# Tuning an antibody Fv against a GAG-pre-integrase domain-containing protein

The most distinctive residue at this site is a phenylalanine in a target loop, an aromatic ring on a surface otherwise rich in lysine, aspartate and serine. The target is a GAG-pre-integrase domain-containing protein from Dothideomycetes, possibly just one domain of it. Nothing here is measured: structures and outcomes alike are computed predictions.

Target sequence: MVVLEVIEPKYKSDSKWLKDAGYDGMPQFMISYGLKFPEDIDEAKKLIDGFREEQQAEFEAKYKRNTTDPKVIEAAMLWHRRMGHMNYHAVKELPQHSTGMDVDFSKLNVNDLPACSACSSAGMNPFEET

Starting Fv: VH: QVQLVQSGAEVKKPGSSVKVSCKASGYNFSTSSMHWVRQAPGQGLEWMGWIIALKDQTQYNEKFKGRVTITADKSTSTAYMELSSLRSEDTAVYYCARYGGHTAYWGQGTTVTVSS VL: DIQMTQSPSSLSASVGDRVTITCKASQNIYEDLAWYQQKPGKAPKSLISSATTLQSGVPSRFSGSGSGTDFTLTISSLQPEDFATYFCQQDSDEPYTFGQGTKVEIK

The two are predicted to dock like this:
Amino acid sequence: MVVLEVIEPKYKSDSKWLKDAGYDGMPQFMISYGLKFPEDIDEAKKLIDGFREEQQAEFEAKYKRNTTDPKVIEAAMLWHRRMGHMNYHAVKELPQHSTGMDVDFSKLNVNDLPACSACSSAGMNPFEET
Amino acid sequence: QVQLVQSGAEVKKPGSSVKVSCKASGYNFSTSSMHWVRQAPGQGLEWMGWIIALKDQTQYNEKFKGRVTITADKSTSTAYMELSSLRSEDTAVYYCARYGGHTAYWGQGTTVTVSS
Amino acid sequence: DIQMTQSPSSLSASVGDRVTITCKASQNIYEDLAWYQQKPGKAPKSLISSATTLQSGVPSRFSGSGSGTDFTLTISSLQPEDFATYFCQQDSDEPYTFGQGTKVEIK
Repeated sequence: MVVLEVIEPKYKSDSKWLKDAGYDGMPQFMISYGLKFPEDIDEAKKLIDGFREEQQAEFEAKYKRNTTDPKVIEAAMLWHRRMGHMNYHAVKELPQHSTGMDVDFSKLNVNDLPACSACSSAGMNPFEET
Repeated sequence: QVQLVQSGAEVKKPGSSVKVSCKASGYNFSTSSMHWVRQAPGQGLEWMGWIIALKDQTQYNEKFKGRVTITADKSTSTAYMELSSLRSEDTAVYYCARYGGHTAYWGQGTTVTVSS
Repeated sequence: DIQMTQSPSSLSASVGDRVTITCKASQNIYEDLAWYQQKPGKAPKSLISSATTLQSGVPSRFSGSGSGTDFTLTISSLQPEDFATYFCQQDSDEPYTFGQGTKVEIK
């Protein structure tokens, strides 16, 4: 089993992108596309950038998430525990001024909250609504 | 499977030339790059240049510029490296190598000895 | 030319040891570094490309890490067949220079 380090397509060097795609390198890539090495290197880089951008869009579609502010996450977990491990959707509905914290739960994505070990030990799922 | 088979060992006098061959199989020779690398006795590896046979395009390490010529014959899938004006410090094992994606495939090496 | 400096030049180790070899580039080469294994009288063999990509057929005890100028090859549990000389090579800029090598010997 090979463990691969995942590098986002937009952060790959041209060299790594070429090797991942199965090319020998920039000169061979350019010749395979009918470009003149080295005269057309700017055009070749534009091609690689275009491929890289397309791959990045696919990557982001797979891994894109709304990321909740860490301070809001911390506050939500605090209130989850304070309120007897209430489900995360119920935490999101807490009145802002009654929490005593300057945080806004209206932007909370409950799927950004971590698992709770106490809930797991008790056979409860805080991600479920009642 | 990729195979690179090189010509046999050579003994040469200073001032002469040597031409090493590398016959390739198991991949598309004309559209792939072929590199040449040498290793002097007890020394590290030294990149000499490459050829892409499709367009007869080459690049050389400037250290060898003017003395090295890399050529290819697409009909026999064979690359050649010729080194001229040989000196004793050119005594080395000469390798051809095909760099394909993440993998390099190497010939068995050709020992060239330059001595009086 | 980009200079590649390996450390150590040689080491002695026992079967089962964890072995670490480093390679330093004289300038940023991003992740454009390969590792090779060479046994006496044999051509080099590809182990790692692009700093971290393990080649097909190479045992998982081999791993590579690093980017920029500092790179490491690690053998997690040395085996009898791993006693060899190891080279790094950069392919960021021509000429594609090699490190001077690290000889791994039986203790």

HC and LC mark the binder's heavy and light chains, each numbered sequentially rather than by an antibody scheme.

In the starting model, CDR-H2 covers a hydrophobic patch made of target P27 and I31, on a helix, and that phenylalanine, F37. HC R98 forms a salt bridge with target D24, and LC D91 forms another with target K19. CDR-H3 also reaches target D20 and Y23, while CDR-L1 meets target S13 and K16. Each round mutates the baseline, meaning the best design so far.

## Round 1: HC K55→R, LC T52→H, LC D91→G

This set is predicted to underperform the baseline by a wide margin. Beforehand, HC K55 rests against target I31, LC T52 has no steady contact, and LC D91 pairs with target K19. The variant cannot be placed reliably, so its contacts are unknown. Losing the salt bridge is a plausible cause, although the mutations cannot be separated here. The starting design stays.

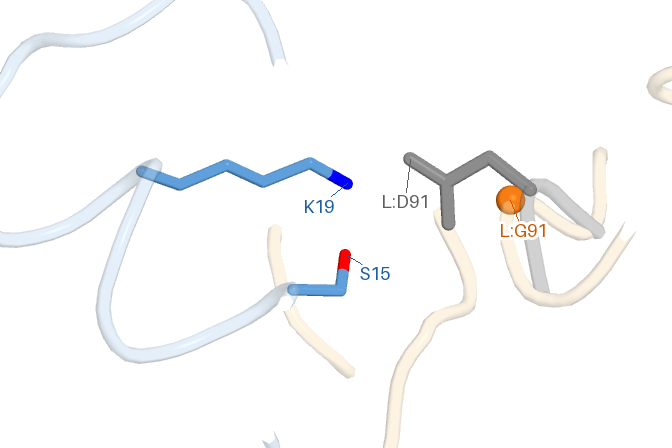
LC D91→G laid onto the baseline pose near target S15 and K19, with the old side chain gray, the new one orange and target residues blue. Only one of the repeated predictions is pictured each time, with dashes for its possible hydrogen bonds; the text follows the consensus of the predictions, so the two can differ.

## Round 2: HC K55→Y, LC E31→N, LC D91→R

The predicted effect of these mutations on binding is strongly unfavorable. LC E31 normally hydrogen-bonds to target S13 and lies against target K16, while HC K55 contacts target I31. No dependable pose emerges afterwards. Arginine at LC 91 would put a positive charge beside target K19, which could turn an attraction into a repulsion, but the other changes may contribute.

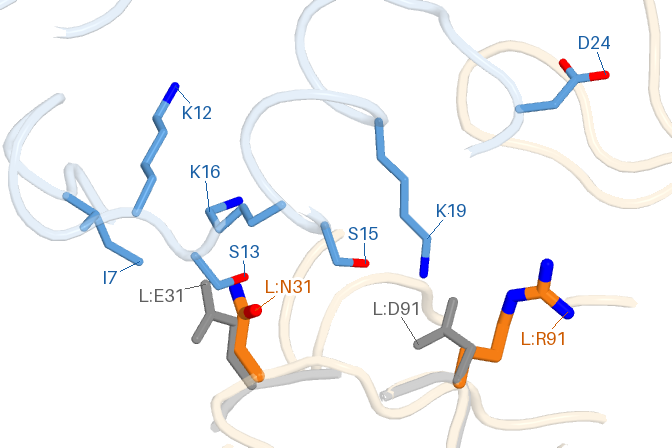
LC E31→N and D91→R overlaid on the baseline pose, with target S13, S15, K16 and K19.

## Round 3: HC G100→S, HC G101→S, LC E31→D

Following these mutations, the modelled complex is less stable, and its geometry is uncertain. In the baseline, HC G100 grazes target D24, and HC G101 makes a backbone-to-backbone hydrogen bond with target Y23. Glycine permits backbone angles that serine disfavors, so the loop may lose its shape. The shorter aspartate at LC 31 might also struggle to reach target S13.

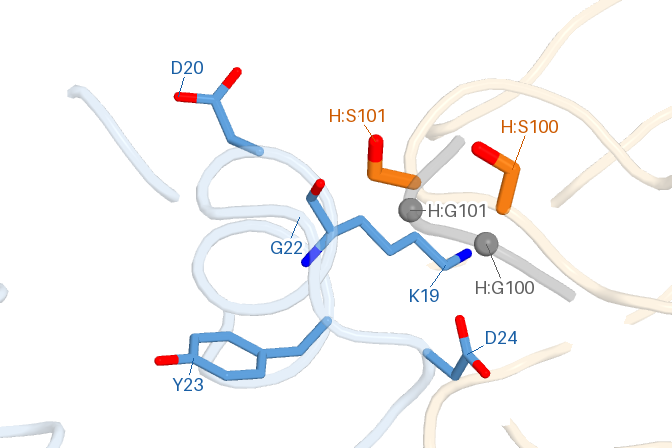
HC G100→S and G101→S beside target K19, D20, G22, Y23 and D24.

## Round 4: HC T31→I, HC S33→G, HC G101→R

The computed interface for this trio is likely far worse than the baseline's. The original residues all make hydrogen bonds: HC T31 to target Q28, HC S33 to target D24, and HC G101 to target Y23. Glycine removes the serine hydroxyl, and arginine may crowd the spot where the backbones meet. Without a trustworthy new pose, neither can be singled out.

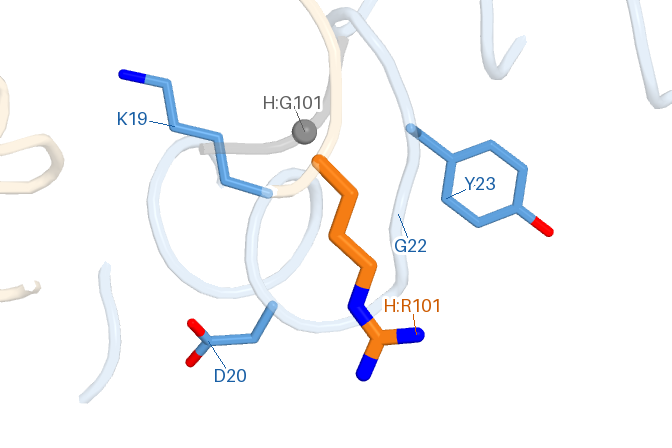
HC G101→R placed on the baseline pose near target K19, D20, G22 and Y23.

## Round 5: HC L54→Q, HC Y99→N, LC D91→Y

This variant is expected to lose a great deal of affinity. HC L54 starts out against target I31, HC Y99 only brushes target D24, and LC D91 holds target K19. The model finds no convincing arrangement for the replacements. Making a hydrophobic contact polar could hurt, as could swapping the salt bridge for a bulky neutral ring.

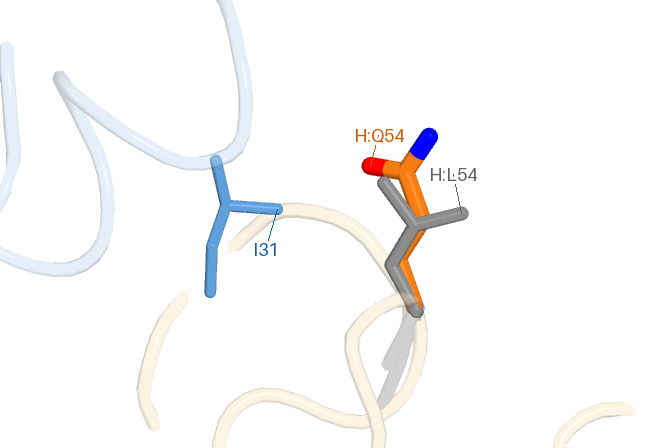
HC L54→Q superimposed on the baseline pose next to target I31.

## Round 6: HC T31→Y, HC G101→W, LC S50→M

With these mutations, predicted binding moves sharply downward. HC T31 and G101 bond through their backbones to target Q28 and Y23 respectively, while LC S50 skims target K16 and K19. Every replacement is larger, so crowding is a reasonable guess, though the variant has no settled pose. Serine, arginine and tryptophan at HC 101 have now all appeared in losing sets, always with other mutations.

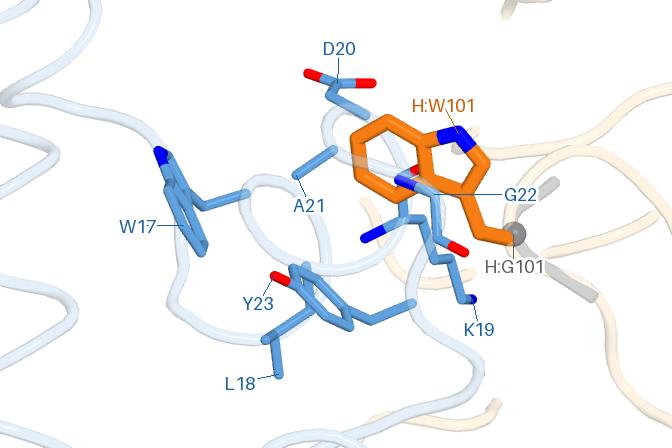
HC G101→W laid onto the baseline pose, alongside target residues W17 through Y23.

## Round 7: HC I52→H

On its own, HC I52→H falls far below the baseline in the prediction. The isoleucine nestles against target P27, Q28 and I31, whereas the histidine variant cannot be positioned with confidence. The likely problem is fit: a broad, polar imidazole ring may sit poorly where a compact, branched side chain meets the helix.

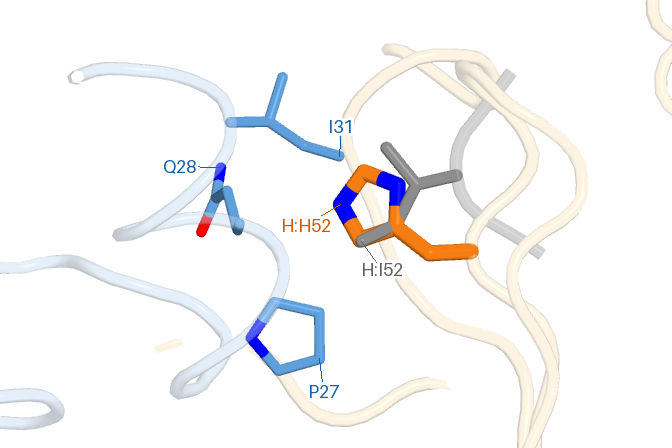
HC I52→H with target P27, Q28 and I31.

## Round 8: HC S33→H, HC R98→P, LC S50→T

The computed effect of this combination on binding is very unfavorable. HC S33 and R98 both engage target D24, through hydrogen bonding and a salt bridge respectively, while LC S50 is peripheral. The new contacts are unresolved. Proline removes the positive charge and could distort the base of CDR-H3, and histidine may be too large at HC 33. The starting design is still the baseline.

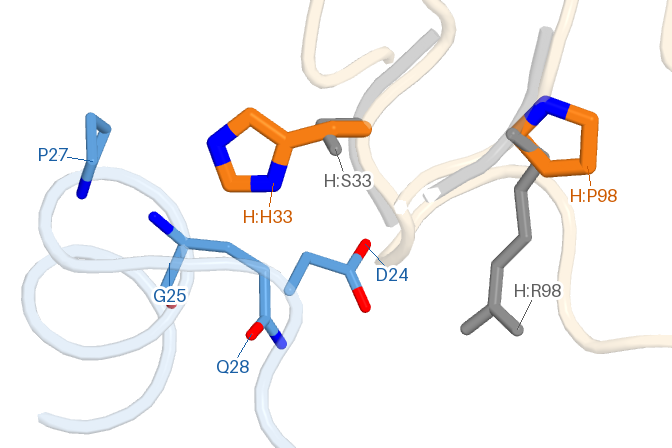
HC S33→H and R98→P overlaid on the baseline pose near target D24, G25, P27 and Q28.

## Round 9: HC Q57→W

Following HC Q57→W, the complex is predicted to be more stable. Glutamine touches target F37 and hydrogen-bonds to its backbone. Tryptophan gives up that bond but spreads across target P27, I31, K36 and F37, probably burying enough nonpolar surface to repay the loss.

Other contacts shift too. HC S32 gains hydrogen bonds to target D24 and Q28, and LC Y30 meets target K12. Meanwhile HC S33 loses its bonds to target D24, and HC I52 leaves target Q28. HC W57 joins the baseline.

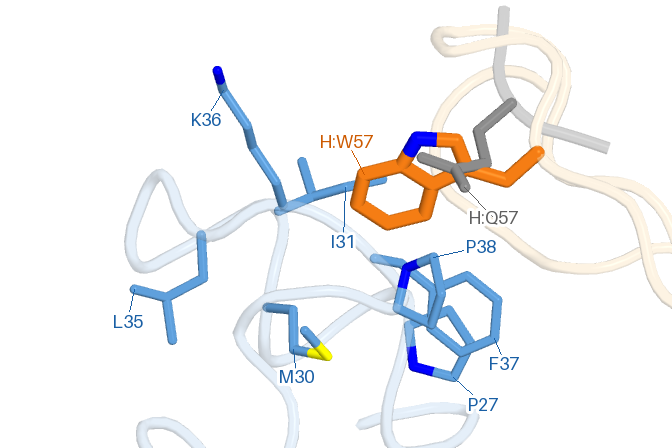
HC Q57→W among target P27, M30, I31, K36 and F37.

## Round 10: LC D91→G

With LC D91→G alone, the modelled interface is likely much worse than the baseline's. Glycine deletes the carboxylate that pairs with target K19, and no reliable pose remains. This isolates one mutation from round 1, now on the HC W57 background, and suggests that the salt bridge anchors the interface. The aspartate stays.

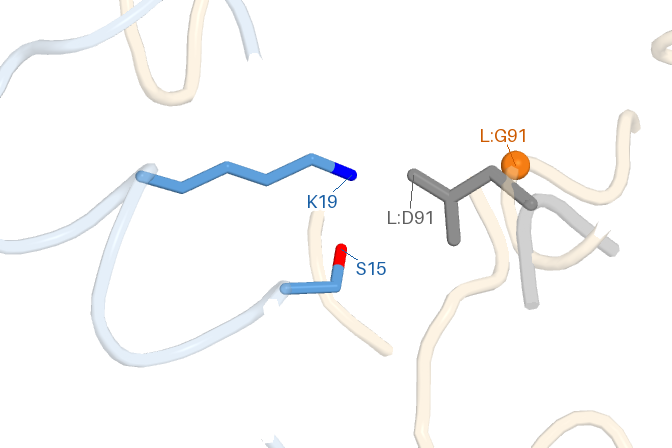
LC D91→G beside target S15 and K19.

## Round 11: HC W57→V, HC Y99→K, HC H102→Y

This variant is predicted to lose much of its affinity, and its placement is unclear. Valine is probably too small to cover the patch under HC W57. HC H102 leans on target K19 and hydrogen-bonds to target D20, a geometry that the longer tyrosine may not reproduce. HC Y99 has only a marginal contact with target D24, but lysine there could disturb the loop itself.

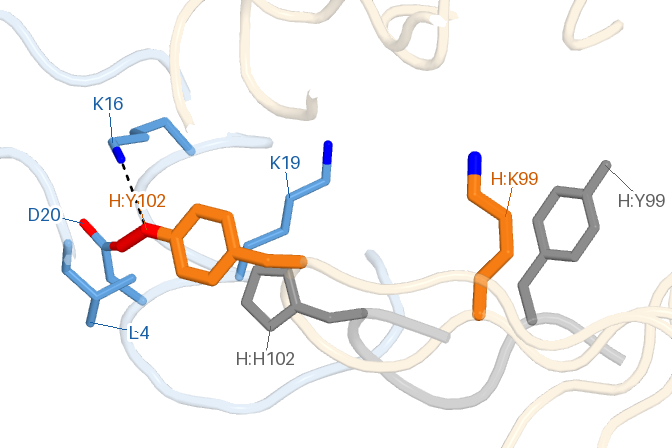
HC H102→Y and Y99→K with target L4, K16, K19 and D20.

## Round 12: HC W50→R, LC E31→Q, LC S50→D

For this set, the direction of predicted binding is steeply downward. In the baseline, HC W50 lies against target P27 and F37, LC E31 contacts target K12, S13 and K16, and LC S50 touches target K16. The variant yields no credible pose. Arginine would bring charge to the hydrophobic patch, and glutamine removes an acid near the lysines. Any benefit from an aspartate near target K16 fails to rescue the set.

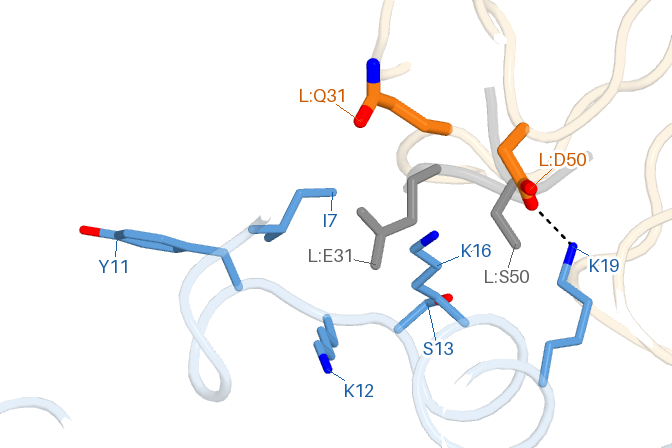
LC E31→Q and S50→D near target K12, S13, K16 and K19.

## Round 13: HC S33→V, HC I52→T, LC T53→I

Together, these mutations are predicted to outperform the baseline. HC S33 has been only grazing target D24, whereas valine sits against target D24 and P27 and restores the backbone hydrogen bond to that aspartate. HC T52 keeps contact with target I31 but loses target P27. Unlike histidine, it retains isoleucine's β-branched shape, which may explain why it is tolerated. LC I53 brushes target K16, as the threonine does, and also target E5.

Elsewhere, HC T31 regains its bond to target Q28, HC W57 reaches target M30, and HC R98 settles against target D24. The HC S32 bonds and the contact between LC Y30 and target K12 disappear. Valine's contacts are suggestive, but the credit belongs to the set, and all three mutations carry forward.

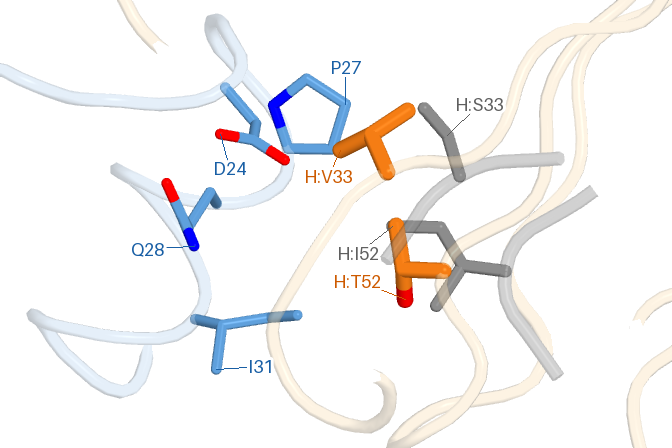
HC I52→T and S33→V with target D24, P27, Q28 and I31.

## Round 14: HC Y99→H, LC Y30→F, LC D91→N

The modelled effect of these changes on binding is unfavorable. LC D91 has a hydrogen bond to target S15 as well as its salt bridge with target K19, and asparagine makes only glancing contact with either. Its size is similar, which points to the missing charge, though the mutation is not isolated.

LC F30 keeps the contact with target S13, and HC H99 remains marginal at target D24. HC S32 gains a bond to target D24, but HC R98 fits less closely there and HC T31 loses its bond to target Q28. The baseline is unchanged.

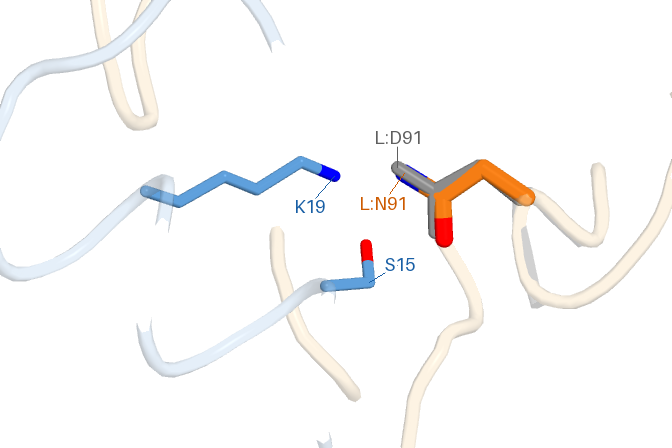
LC D91→N next to target S15 and K19.

## Round 15: LC D91→M

After LC D91→M, the computed complex is far less stable and has no well-defined pose. Methionine cannot replace the salt bridge with target K19 and is a poor hydrogen-bond partner for target S15. Since glycine alone also fares badly, the position appears to need the carboxylate, and merely filling the space is not enough.

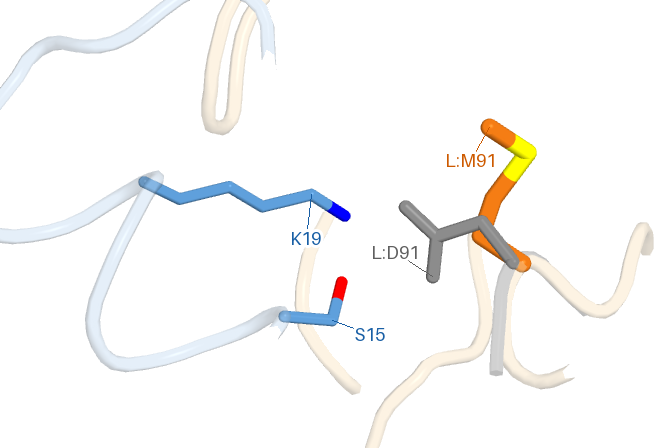
LC D91→M laid onto the baseline pose by target S15 and K19.

## Round 16: HC K55→Y, HC G100→H, LC Y30→I

The predicted interface for this set is likely better than the baseline's. Where HC G100 hardly reaches target D24, histidine hydrogen-bonds to it and to the backbone of target G22. Imidazole can donate and accept hydrogen bonds, which plausibly suits this polar loop.

HC Y55 and LC I30 keep their predecessors' contacts with target I31 and S13 respectively, and either may contribute. The same tyrosine appears in round 2, so membership in a losing set does not condemn a mutation. All three enter the baseline.

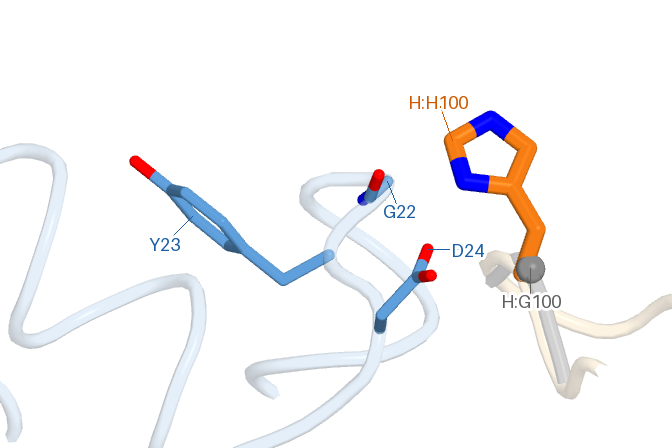
HC G100→H with target G22, Y23 and D24.

## Round 17: HC Y55→F, LC S49→R, LC L54→V

This variant is expected to suffer a large loss of affinity. HC Y55 rests on target I31, while framework residue LC S49 just skims target K19 and LC L54 just skims target V2. These modest contacts do not explain the drop, and no firm new pose is available. Arginine might repel target K19 or crowd its partners, but that is conjecture. None of these mutations is kept.

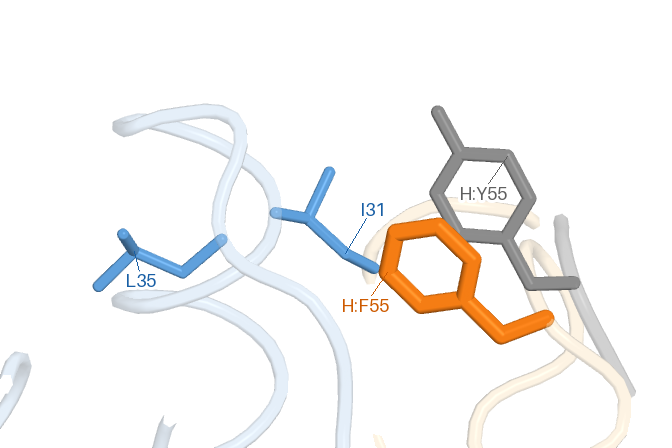
HC Y55→F superimposed on the baseline pose near target I31 and L35.

## The resulting design

The best design is the one from round 16, predicted to be far better than the start. It carries HC S33→V, I52→T, K55→Y, Q57→W and G100→H, plus LC Y30→I and T53→I.

Final Fv: VH: QVQLVQSGAEVKKPGSSVKVSCKASGYNFSTSVMHWVRQAPGQGLEWMGWITALYDWTQYNEKFKGRVTITADKSTSTAYMELSSLRSEDTAVYYCARYHGHTAYWGQGTTVTVSS VL: DIQMTQSPSSLSASVGDRVTITCKASQNIIEDLAWYQQKPGKAPKSLISSATILQSGVPSRFSGSGSGTDFTLTISSLQPEDFATYFCQQDSDEPYTFGQGTKVEIK

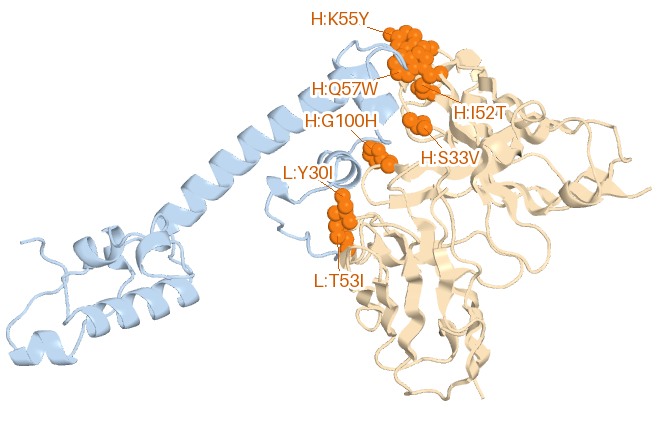
The whole final complex, with the target pale blue, the binder pale orange and side chains that differ from the start as orange spheres.

## What this target wants from a binder

The predictions most clearly favor aspartate at LC 91, facing target K19 and S15, and tryptophan at HC 57, spanning the patch of target P27, M30, I31 and F37. Single mutations support both. Around that patch, the best model has aromatic rings at HC 50 and 55 and compact β-branched residues at HC 33 and 52.

Along target D20 to D24, the predictions favor polar partners: arginine at HC 98 and histidines at HC 100 and 102, with glycine at HC 101 letting the backbones meet. LC E31 and D32 supply hydrogen bonds to target S13. These preferences are less certain, since they rest on modelled contacts and grouped mutations.

The predictions argue most directly against removing the acid at LC 91 or putting histidine at HC 52. More tentatively, they disfavor a side chain at HC 101, proline at HC 98, a positive charge at HC 50 or LC 49, and a small residue at HC 57.